The target is shikimate kinase from Cytophagales.

Target sequence: MKIYLIGMPGSGKTTLGREVAAHLAMEFVDLDEKIEAREQKSIPEIFSQHGEPYFRQVESALLHEWAASAKSFVMATGGGAPCFFDGIQAINATGISIFLDESIDELVKRTEKKSGRPLLQTADETELRNRLTTIRQNRLPVYQKASVVLQKADLQAVLKALRM

Starting binder sequence: MSEYKPYKGFSEHMAVANAIFDFFLDKLVEDPDLKGRRIAAEALIKIYNEYLKRGELTEEEIKEFKADIRIFKKAIKELEKEMKEEQ

The two are predicted to dock like this:
Amino acid sequence: MKIYLIGMPGSGKTTLGREVAAHLAMEFVDLDEKIEAREQKSIPEIFSQHGEPYFRQVESALLHEWAASAKSFVMATGGGAPCFFDGIQAINATGISIFLDESIDELVKRTEKKSGRPLLQTADETELRNRLTTIRQNRLPVYQKASVVLQKADLQAVLKALRM
Amino acid sequence: MSEYKPYKGFSEHMAVANAIFDFFLDKLVEDPDLKGRRIAAEALIKIYNEYLKRGELTEEEIKEFKADIRIFKKAIKELEKEMKEEQ
């Protein structure tokens, strides 16, 4: 069984993915961590030394390797991973994709400090919101191809959608 | 594999900025370590500044890169305040 979490950055793919994997006694895979291990470099170092096209090639290669394997896992994917090299097709051909469709308001709220106070002042929060809106608009056609679409997702919502 | 293409509607430079923004926001929200969030943001700002120095960005791309840098710098400042408040 292969379960893939997709969605905007900050939608909770890693946190929720760990919870789902633990509950189902499945291996949890963070694709970004696998990229860093493969390259023996942090992702910022990969961007700096090799550029974004190279990063997307490594990301796609690892995604396809895990998808083609006989392993069972829950994978947290980077926000762009399904969007390049037909990543969404490889995901849907080999397992269940779950789009964590969080609103822009919720994504921004998740940046708040532990105190519950906003991280950014109003003008800067507006720029963050505009940036997220633009990215989401361009990616949504890919994300909407997911097997399951959830809003305000938690462990129980995922388990219910998987009928487990 | 298909040939690499920037995702729909973005220049090559904006594809870089979007990839950096993705990584930053995921770390900001999901990394449990405040120090790790700060270090990642600082590394990403350096990448933006390297592109700005090359002089190959359009005026609109420069505006977007500088806006992202402002967001990242202000986020670092607030994270540092939060770290001090927890001590």

Every structure and outcome described here is computed, and none rests on a binding measurement.

## Candidate 1

Asn18→Ser + Glu86→Ala is applied to the template, the best binder so far, which at first is the starting sequence. Asn18 hydrogen-bonds to target Arg131 and lies against Ile135, while Glu86 forms a salt bridge with target Lys114.

The pair is predicted to destabilize the complex. Ser18 only grazes target Ile135 and Arg139, and Ala86 has no lasting partner. Serine may be too short to cover Ile135, although the two effects cannot be separated.

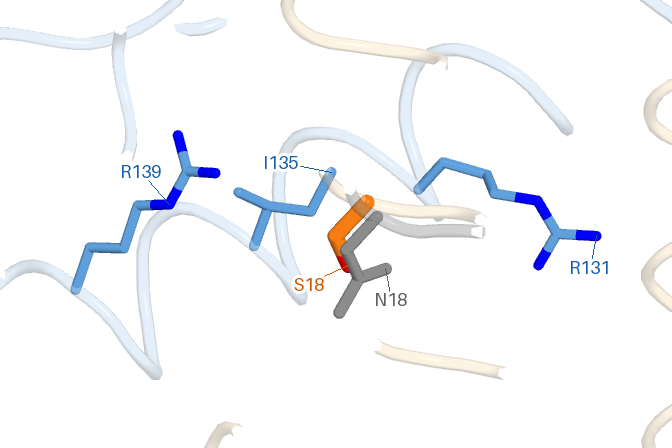
Asn18→Ser beside target Arg131, Ile135 and Arg139, with the old side chain gray, the new one orange and target residues blue. Throughout, dashed lines are the polar contacts of just the one model drawn; the text goes by what most predictions agree on, which may be fewer bonds.

## Candidate 2

Asp68→Tyr + Lys74→Arg changes two residues of the binder's third helix, which form salt bridges with target Arg131 and Asp124, respectively.

The modelled interaction gets weaker. Arg74 keeps its bridge, whereas Tyr68 merely rests against Arg131. Losing that charge pair is the likelier cause, even though binder Glu64 now pairs with Arg131.

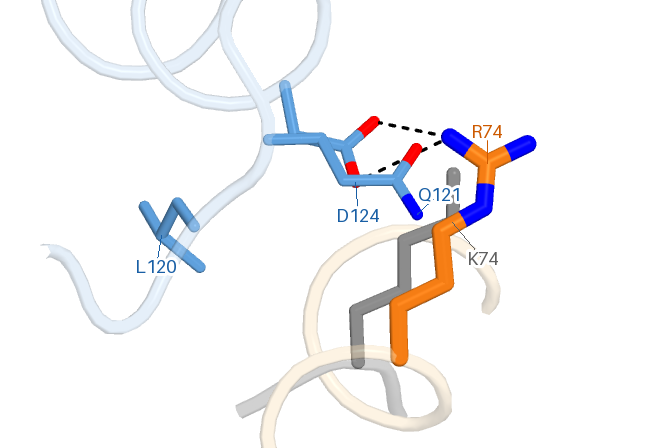
Lys74→Arg with target Leu120, Gln121 and Asp124.

## Candidate 3

Ala67→Leu + Glu86→Ser replaces an alanine that just reaches target Glu127 and the glutamate paired with target Lys114.

The calculation disfavors this candidate. Leu67 leans on Glu127, Ser86 makes no stable contact, and binder Glu78 loses its bridge to target Lys113. A hydrophobic side chain may gain little beside a carboxylate, but neither edit is tested alone.

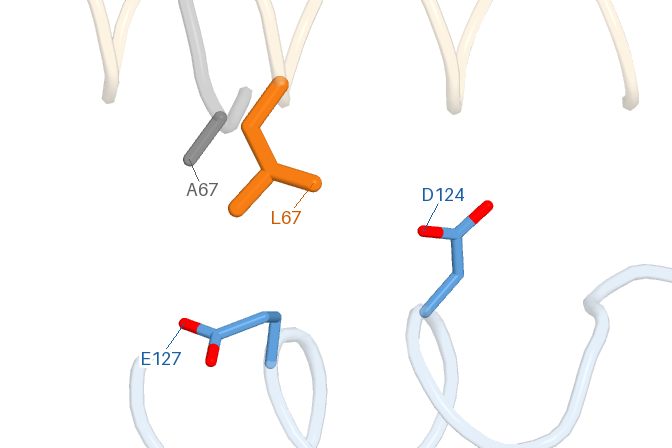
Ala67→Leu with target Asp124 and Glu127.

## Candidate 4

In Tyr7→Ser + Leu25→Ser, the tyrosine belongs to the binder's opening loop and touches target Cys83, Phe84 and Arg139. The leucine, in the first helix, sits against target Pro9 and Leu132.

Binding is predicted to diminish sharply. Ser7 hydrogen-bonds to the backbone of Cys83, and Ser25 retains only Pro9. Nearby, binder Leu28 loses target Thr111 and Leu119. Stripping away so much nonpolar surface probably loosens the fit.

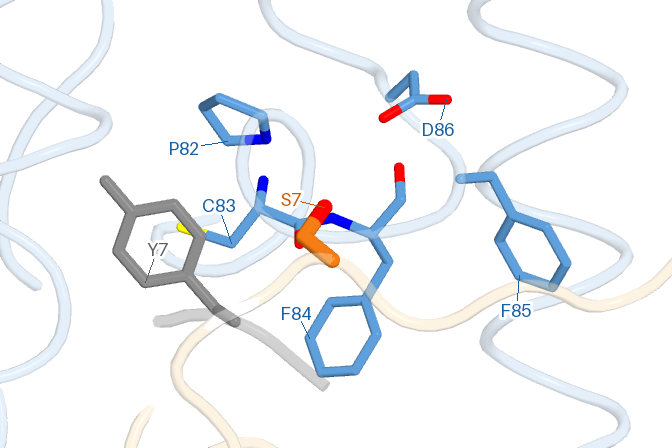
Tyr7→Ser, with the old binder overlaid on the new pose, beside target Pro82, Cys83, Phe84, Phe85 and Asp86.

## Candidate 5

Val16→Leu + Lys74→Arg alters a first-helix valine lying against target Glu52 and the lysine bridged to target Asp124.

The combination is expected to enhance affinity and becomes the template. Leu16 reaches target Phe47 as well as Glu52, while Arg74 keeps the bridge and touches target Leu120. Extra hydrophobic contact with the phenyl ring is a plausible reason. Arg74 also appeared in candidate 2, which points further to Tyr68 as the liability there.

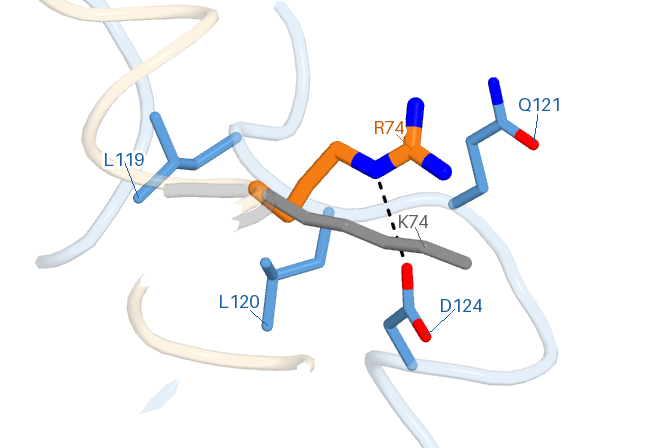
Lys74→Arg among target Leu119, Leu120, Gln121 and Asp124.

## Candidate 6

Next comes Tyr7→Glu + Met83→Glu. In this template, Tyr7 touches target Cys83, Phe84, Asn138, Arg139 and Val142, and hydrogen-bonds to the Asn138 backbone. Binder Met83 has no consistent target contact.

These edits are predicted to stabilize the complex, and both are carried forward. Glu7 stays against Phe84 and forms a salt bridge with Arg139, while Glu83 remains unengaged. The charge pair may be worth more than the ring's broad contact, though an indirect contribution from Glu83 is possible.

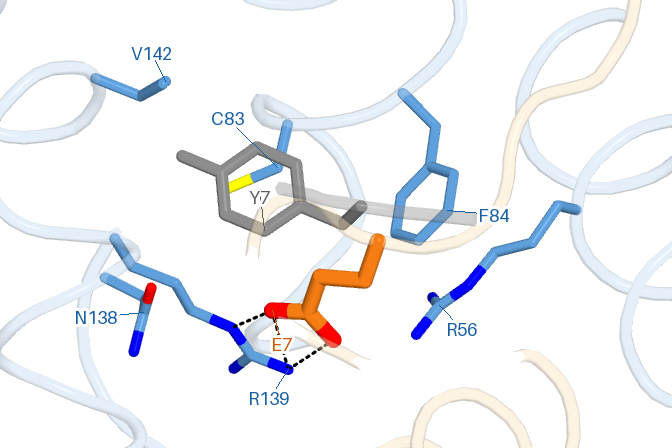
Tyr7→Glu with target Arg56, Cys83, Phe84, Asn138, Arg139 and Val142.

## Candidate 7

Met1→Val + Glu78→Gln changes the binder's first residue, which rests on target Phe85, and a glutamate that bridges to target Lys113 and touches Leu119.

Predicted binding is essentially unchanged, and the template stays. Val1 still meets Phe85, while Gln78 shifts to target Ser115 and Gly116. The Lys113 bridge appears dispensable in this setting.

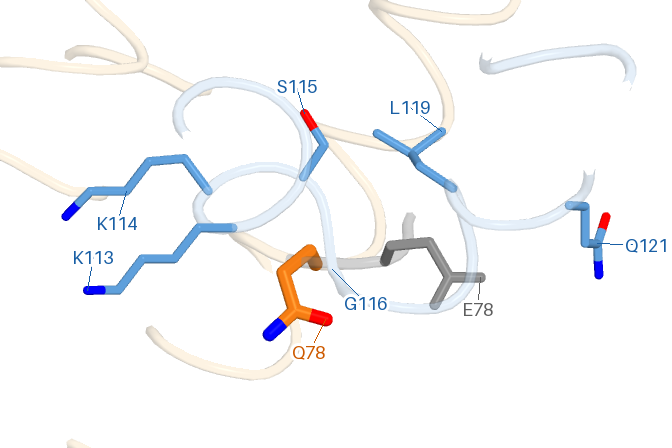
Glu78→Gln with target Lys113, Lys114, Ser115, Gly116, Leu119 and Gln121.

## Candidate 8

Three edits arrive together: Ala15→Ser + Ile20→Val + Ile47→Val. Ala15 brushes target Glu52, and Ile20 touches target Phe47. Binder Ile47, in the second helix, lies against target Pro44, Phe47 and Ser48.

The modelled interaction gets stronger, so all three enter the template. Ser15 hydrogen-bonds to Glu52, both valines keep Phe47, and Val47 also keeps Pro44. Binder Tyr51 and Arg54 gain hydrogen bonds to the target backbone at Phe47 and Ser48. Smaller side chains may let the second helix settle closer, but no single edit can take the credit.

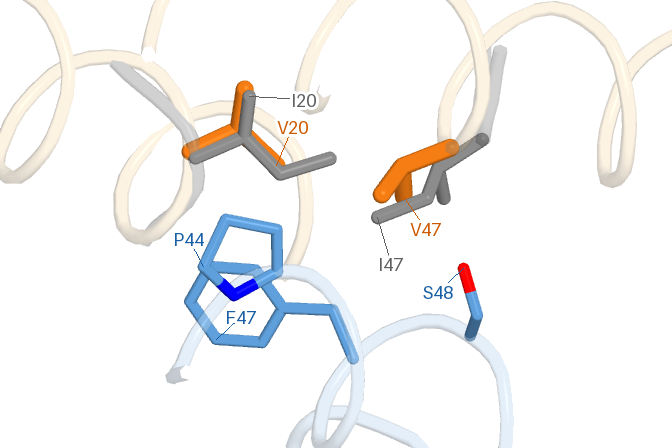
Ile47→Val and Ile20→Val facing target Pro44, Phe47 and Ser48.

## Candidate 9

In Met1→Ser + Glu7→Lys + Glu50→Met, the original methionine touches target Ser60 and Phe85. Glu7 rests on target Phe84 and pairs with Arg139, and Glu50 hydrogen-bonds to target Ser48.

This set is expected to reduce affinity and is dropped. Ser1 trades its contacts for a backbone hydrogen bond to target Asp86, Lys7 moves to target Cys83 and Asn138, and Met50 simply touches Ser48. Charge reversal beside Arg139 is a likely cost, and leaving Phe85 may add to it.

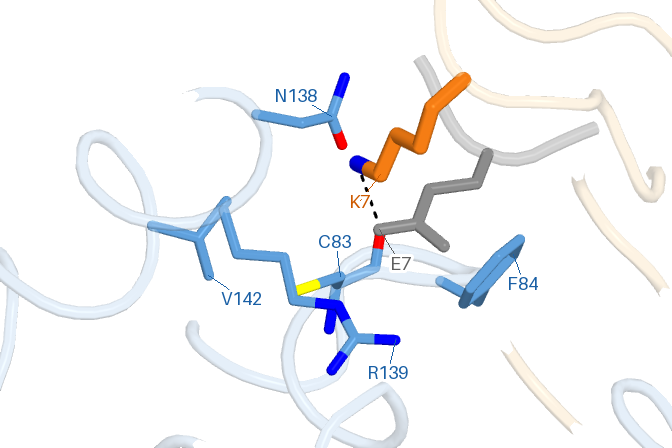
Glu7→Lys with target Cys83, Phe84, Asn138, Arg139 and Val142.

## Candidate 10

Ala19→Arg + Leu25→Thr modifies the first helix, where Ala19 meets target Phe47 and Leu25 meets target Pro9 and Leu132.

The calculation strongly disfavors the pair. Arg19 leaves Phe47 to bridge with target Glu52, which binder Tyr4 gives up, and Glu7 loses its bridge to target Arg139. Thr25 reaches only Pro9. As in candidate 4, a small polar residue at 25 abandons Leu132, suggesting that hydrophobic reach matters here, although both cases include a second edit.

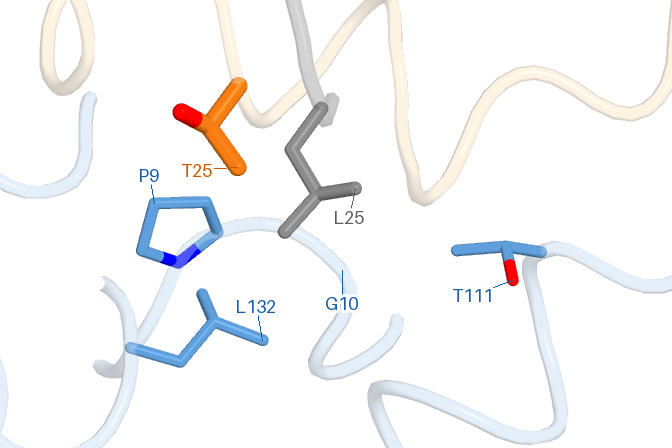
Leu25→Thr with target Pro9, Gly10, Thr111 and Leu132.

## Candidate 11

Glu12→Asp + Phe23→Leu involves a residue at the fringe of target Glu52 and a ring set against target Ile43 and Pro44.

The computed interaction holds about level, leaving the template as it is. Asp12 is equally peripheral, and Leu23 keeps both partners. This patch seems to accept nonpolar contact without requiring a ring.

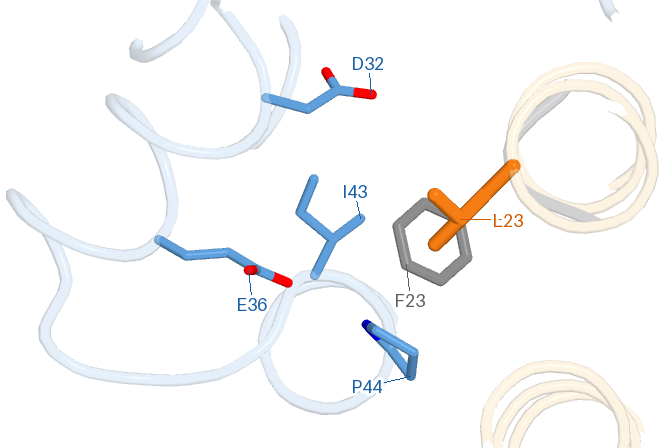
Phe23→Leu with target Asp32, Glu36, Ile43 and Pro44.

## Candidate 12

With Asn18→Leu + Ala43→Gln, the edits fall on the asparagine that hydrogen-bonds to target Arg131 and touches Ile135, and on an alanine against target Pro44.

Little change in affinity is expected, and neither edit is kept. Leu18 loses the hydrogen bond but covers target Thr134 and Ile135, while Gln43 still touches Pro44. Compared with serine in candidate 1, leucine suggests that enough packing at 18 can substitute for the polar bond.

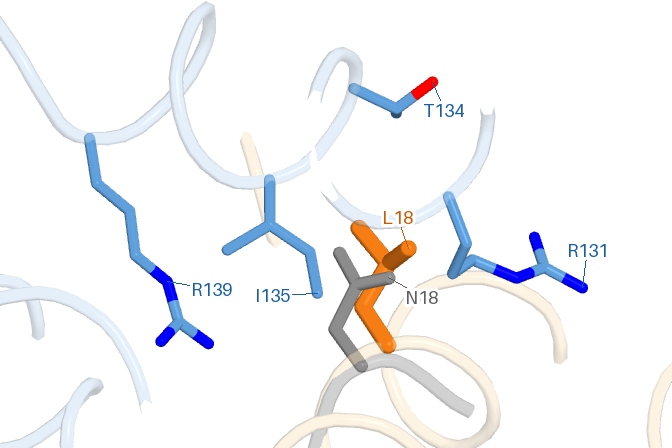
Asn18→Leu with target Arg131, Thr134, Ile135 and Arg139.

## Candidate 13

Tyr48→Phe + Glu86→Asp removes the hydroxyl from a tyrosine that skims target Arg131 and shortens the glutamate bridged to target Lys114.

The calculation shows no clear preference, so the template stands. Phe48 has no regular contact, and Asp86 hardly reaches Lys114. Losing this bridge alone is therefore a doubtful explanation for candidates 1 and 3, although retaining the negative charge may help.

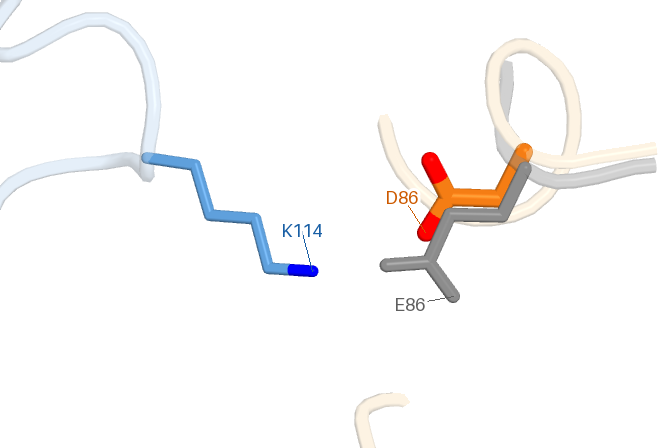
Glu86→Asp beside target Lys114.

## Candidate 14

Ser15→Tyr + Ala43→Met + Ile71→Val changes the serine hydrogen-bonded to target Glu52, the alanine on target Pro44, and an isoleucine against target Glu127 and Leu128.

Together they are predicted to diminish binding and are set aside. Tyr15 touches Glu52 without the hydrogen bond, Met43 keeps Pro44, and Val71 exchanges both partners for target Asp124. Since position 43 tolerated glutamine, the losses at 15 and 71 are the likelier causes.

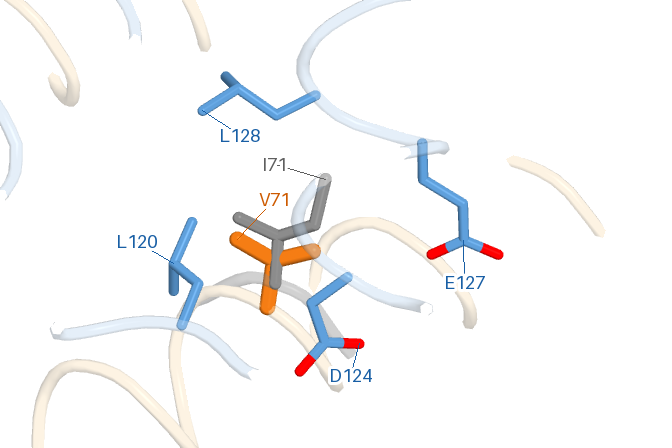
Ile71→Val with target Leu120, Asp124, Glu127 and Leu128.

## Candidate 15

In Glu50→Pro + Arg70→Lys, the glutamate hydrogen-bonds to target Ser48 and the arginine bridges to target Glu127.

Modelled binding stays much the same, as does the template. Pro50 makes no persistent contact, and Lys70 pairs with target Asp124 instead. Binder Tyr51 and Arg54 also lose their hydrogen bonds to the target backbone. The contacts do not explain why this costs so little, and they cast doubt on those bonds as the source of candidate 8's gain.

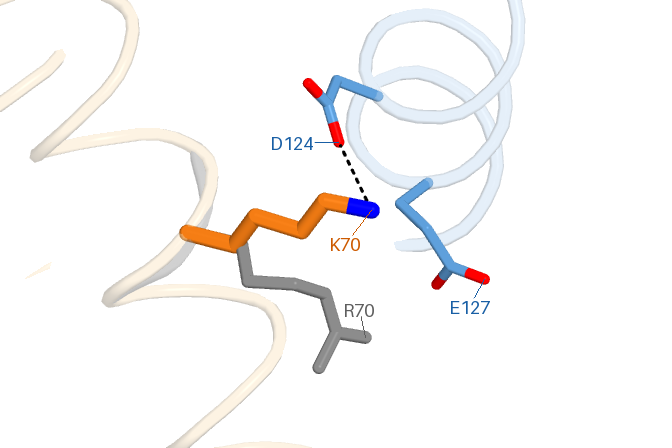
Arg70→Lys with target Asp124 and Glu127.

## Candidate 16

Phe23→Tyr + Glu64→Leu alters the ring on target Ile43 and Pro44 and a glutamate with no fixed partner in this template.

The complex is predicted to be about as stable as before, and the edits are not adopted. Tyr23 keeps both contacts and Leu64 meets target Arg131, while binder Asp26 loses its bridge to target Lys13. Gains and losses may cancel.

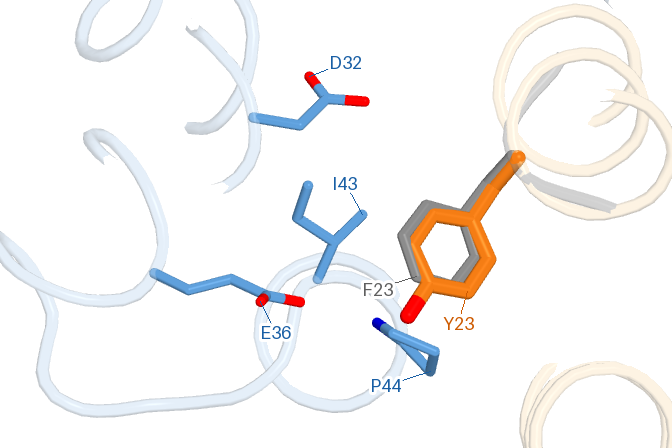
Phe23→Tyr with target Asp32, Glu36, Ile43 and Pro44.

## The resulting design

The best design is candidate 8, carrying Tyr7→Glu + Ala15→Ser + Val16→Leu + Ile20→Val + Ile47→Val + Lys74→Arg + Met83→Glu. The calculation favors it over the starting binder by a wide margin and models its interface with confidence.

Final binder sequence: MSEYKPEKGFSEHMSLANAVFDFFLDKLVEDPDLKGRRIAAEALIKVYNEYLKRGELTEEEIKEFKADIRIFKRAIKELEKEEKEEQ

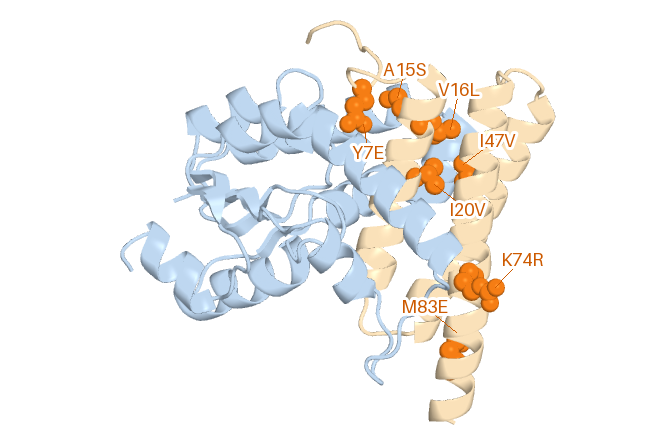
The whole final complex, with the target pale blue, the binder pale orange and side chains that differ from the start as orange spheres.

## What the predictions favor

The binder's first helix carries much of the interface. The predictions favor a full-sized hydrophobe at 25 against target Pro9 and Leu132, and nonpolar Leu16, Ala19, Val20 and Val47 around target Phe47. Position 23 accepts leucine or an aromatic residue, and 18 accepts asparagine or leucine against target Ile135. Binder Phe21, Asp22, Asp26, Val29 and Glu30 also engage the target, the last three at its loop and helix from Pro9 to Thr15, but their preferences are untested.

Around this core, the favored designs have complementary polar groups: an acid at 7 for target Arg139, serine at 15 for target Glu52, an acid at 68 for target Arg131, and a base at 74 for target Asp124.

Above all, the predictions argue against small polar residues at 25. Serine or lysine at 7, tyrosine at 15 or 68, serine at 18, arginine at 19, valine at 71 and uncharged residues at 86 also appear only in disfavored candidates. Because every candidate combines edits, each of these preferences is an inference.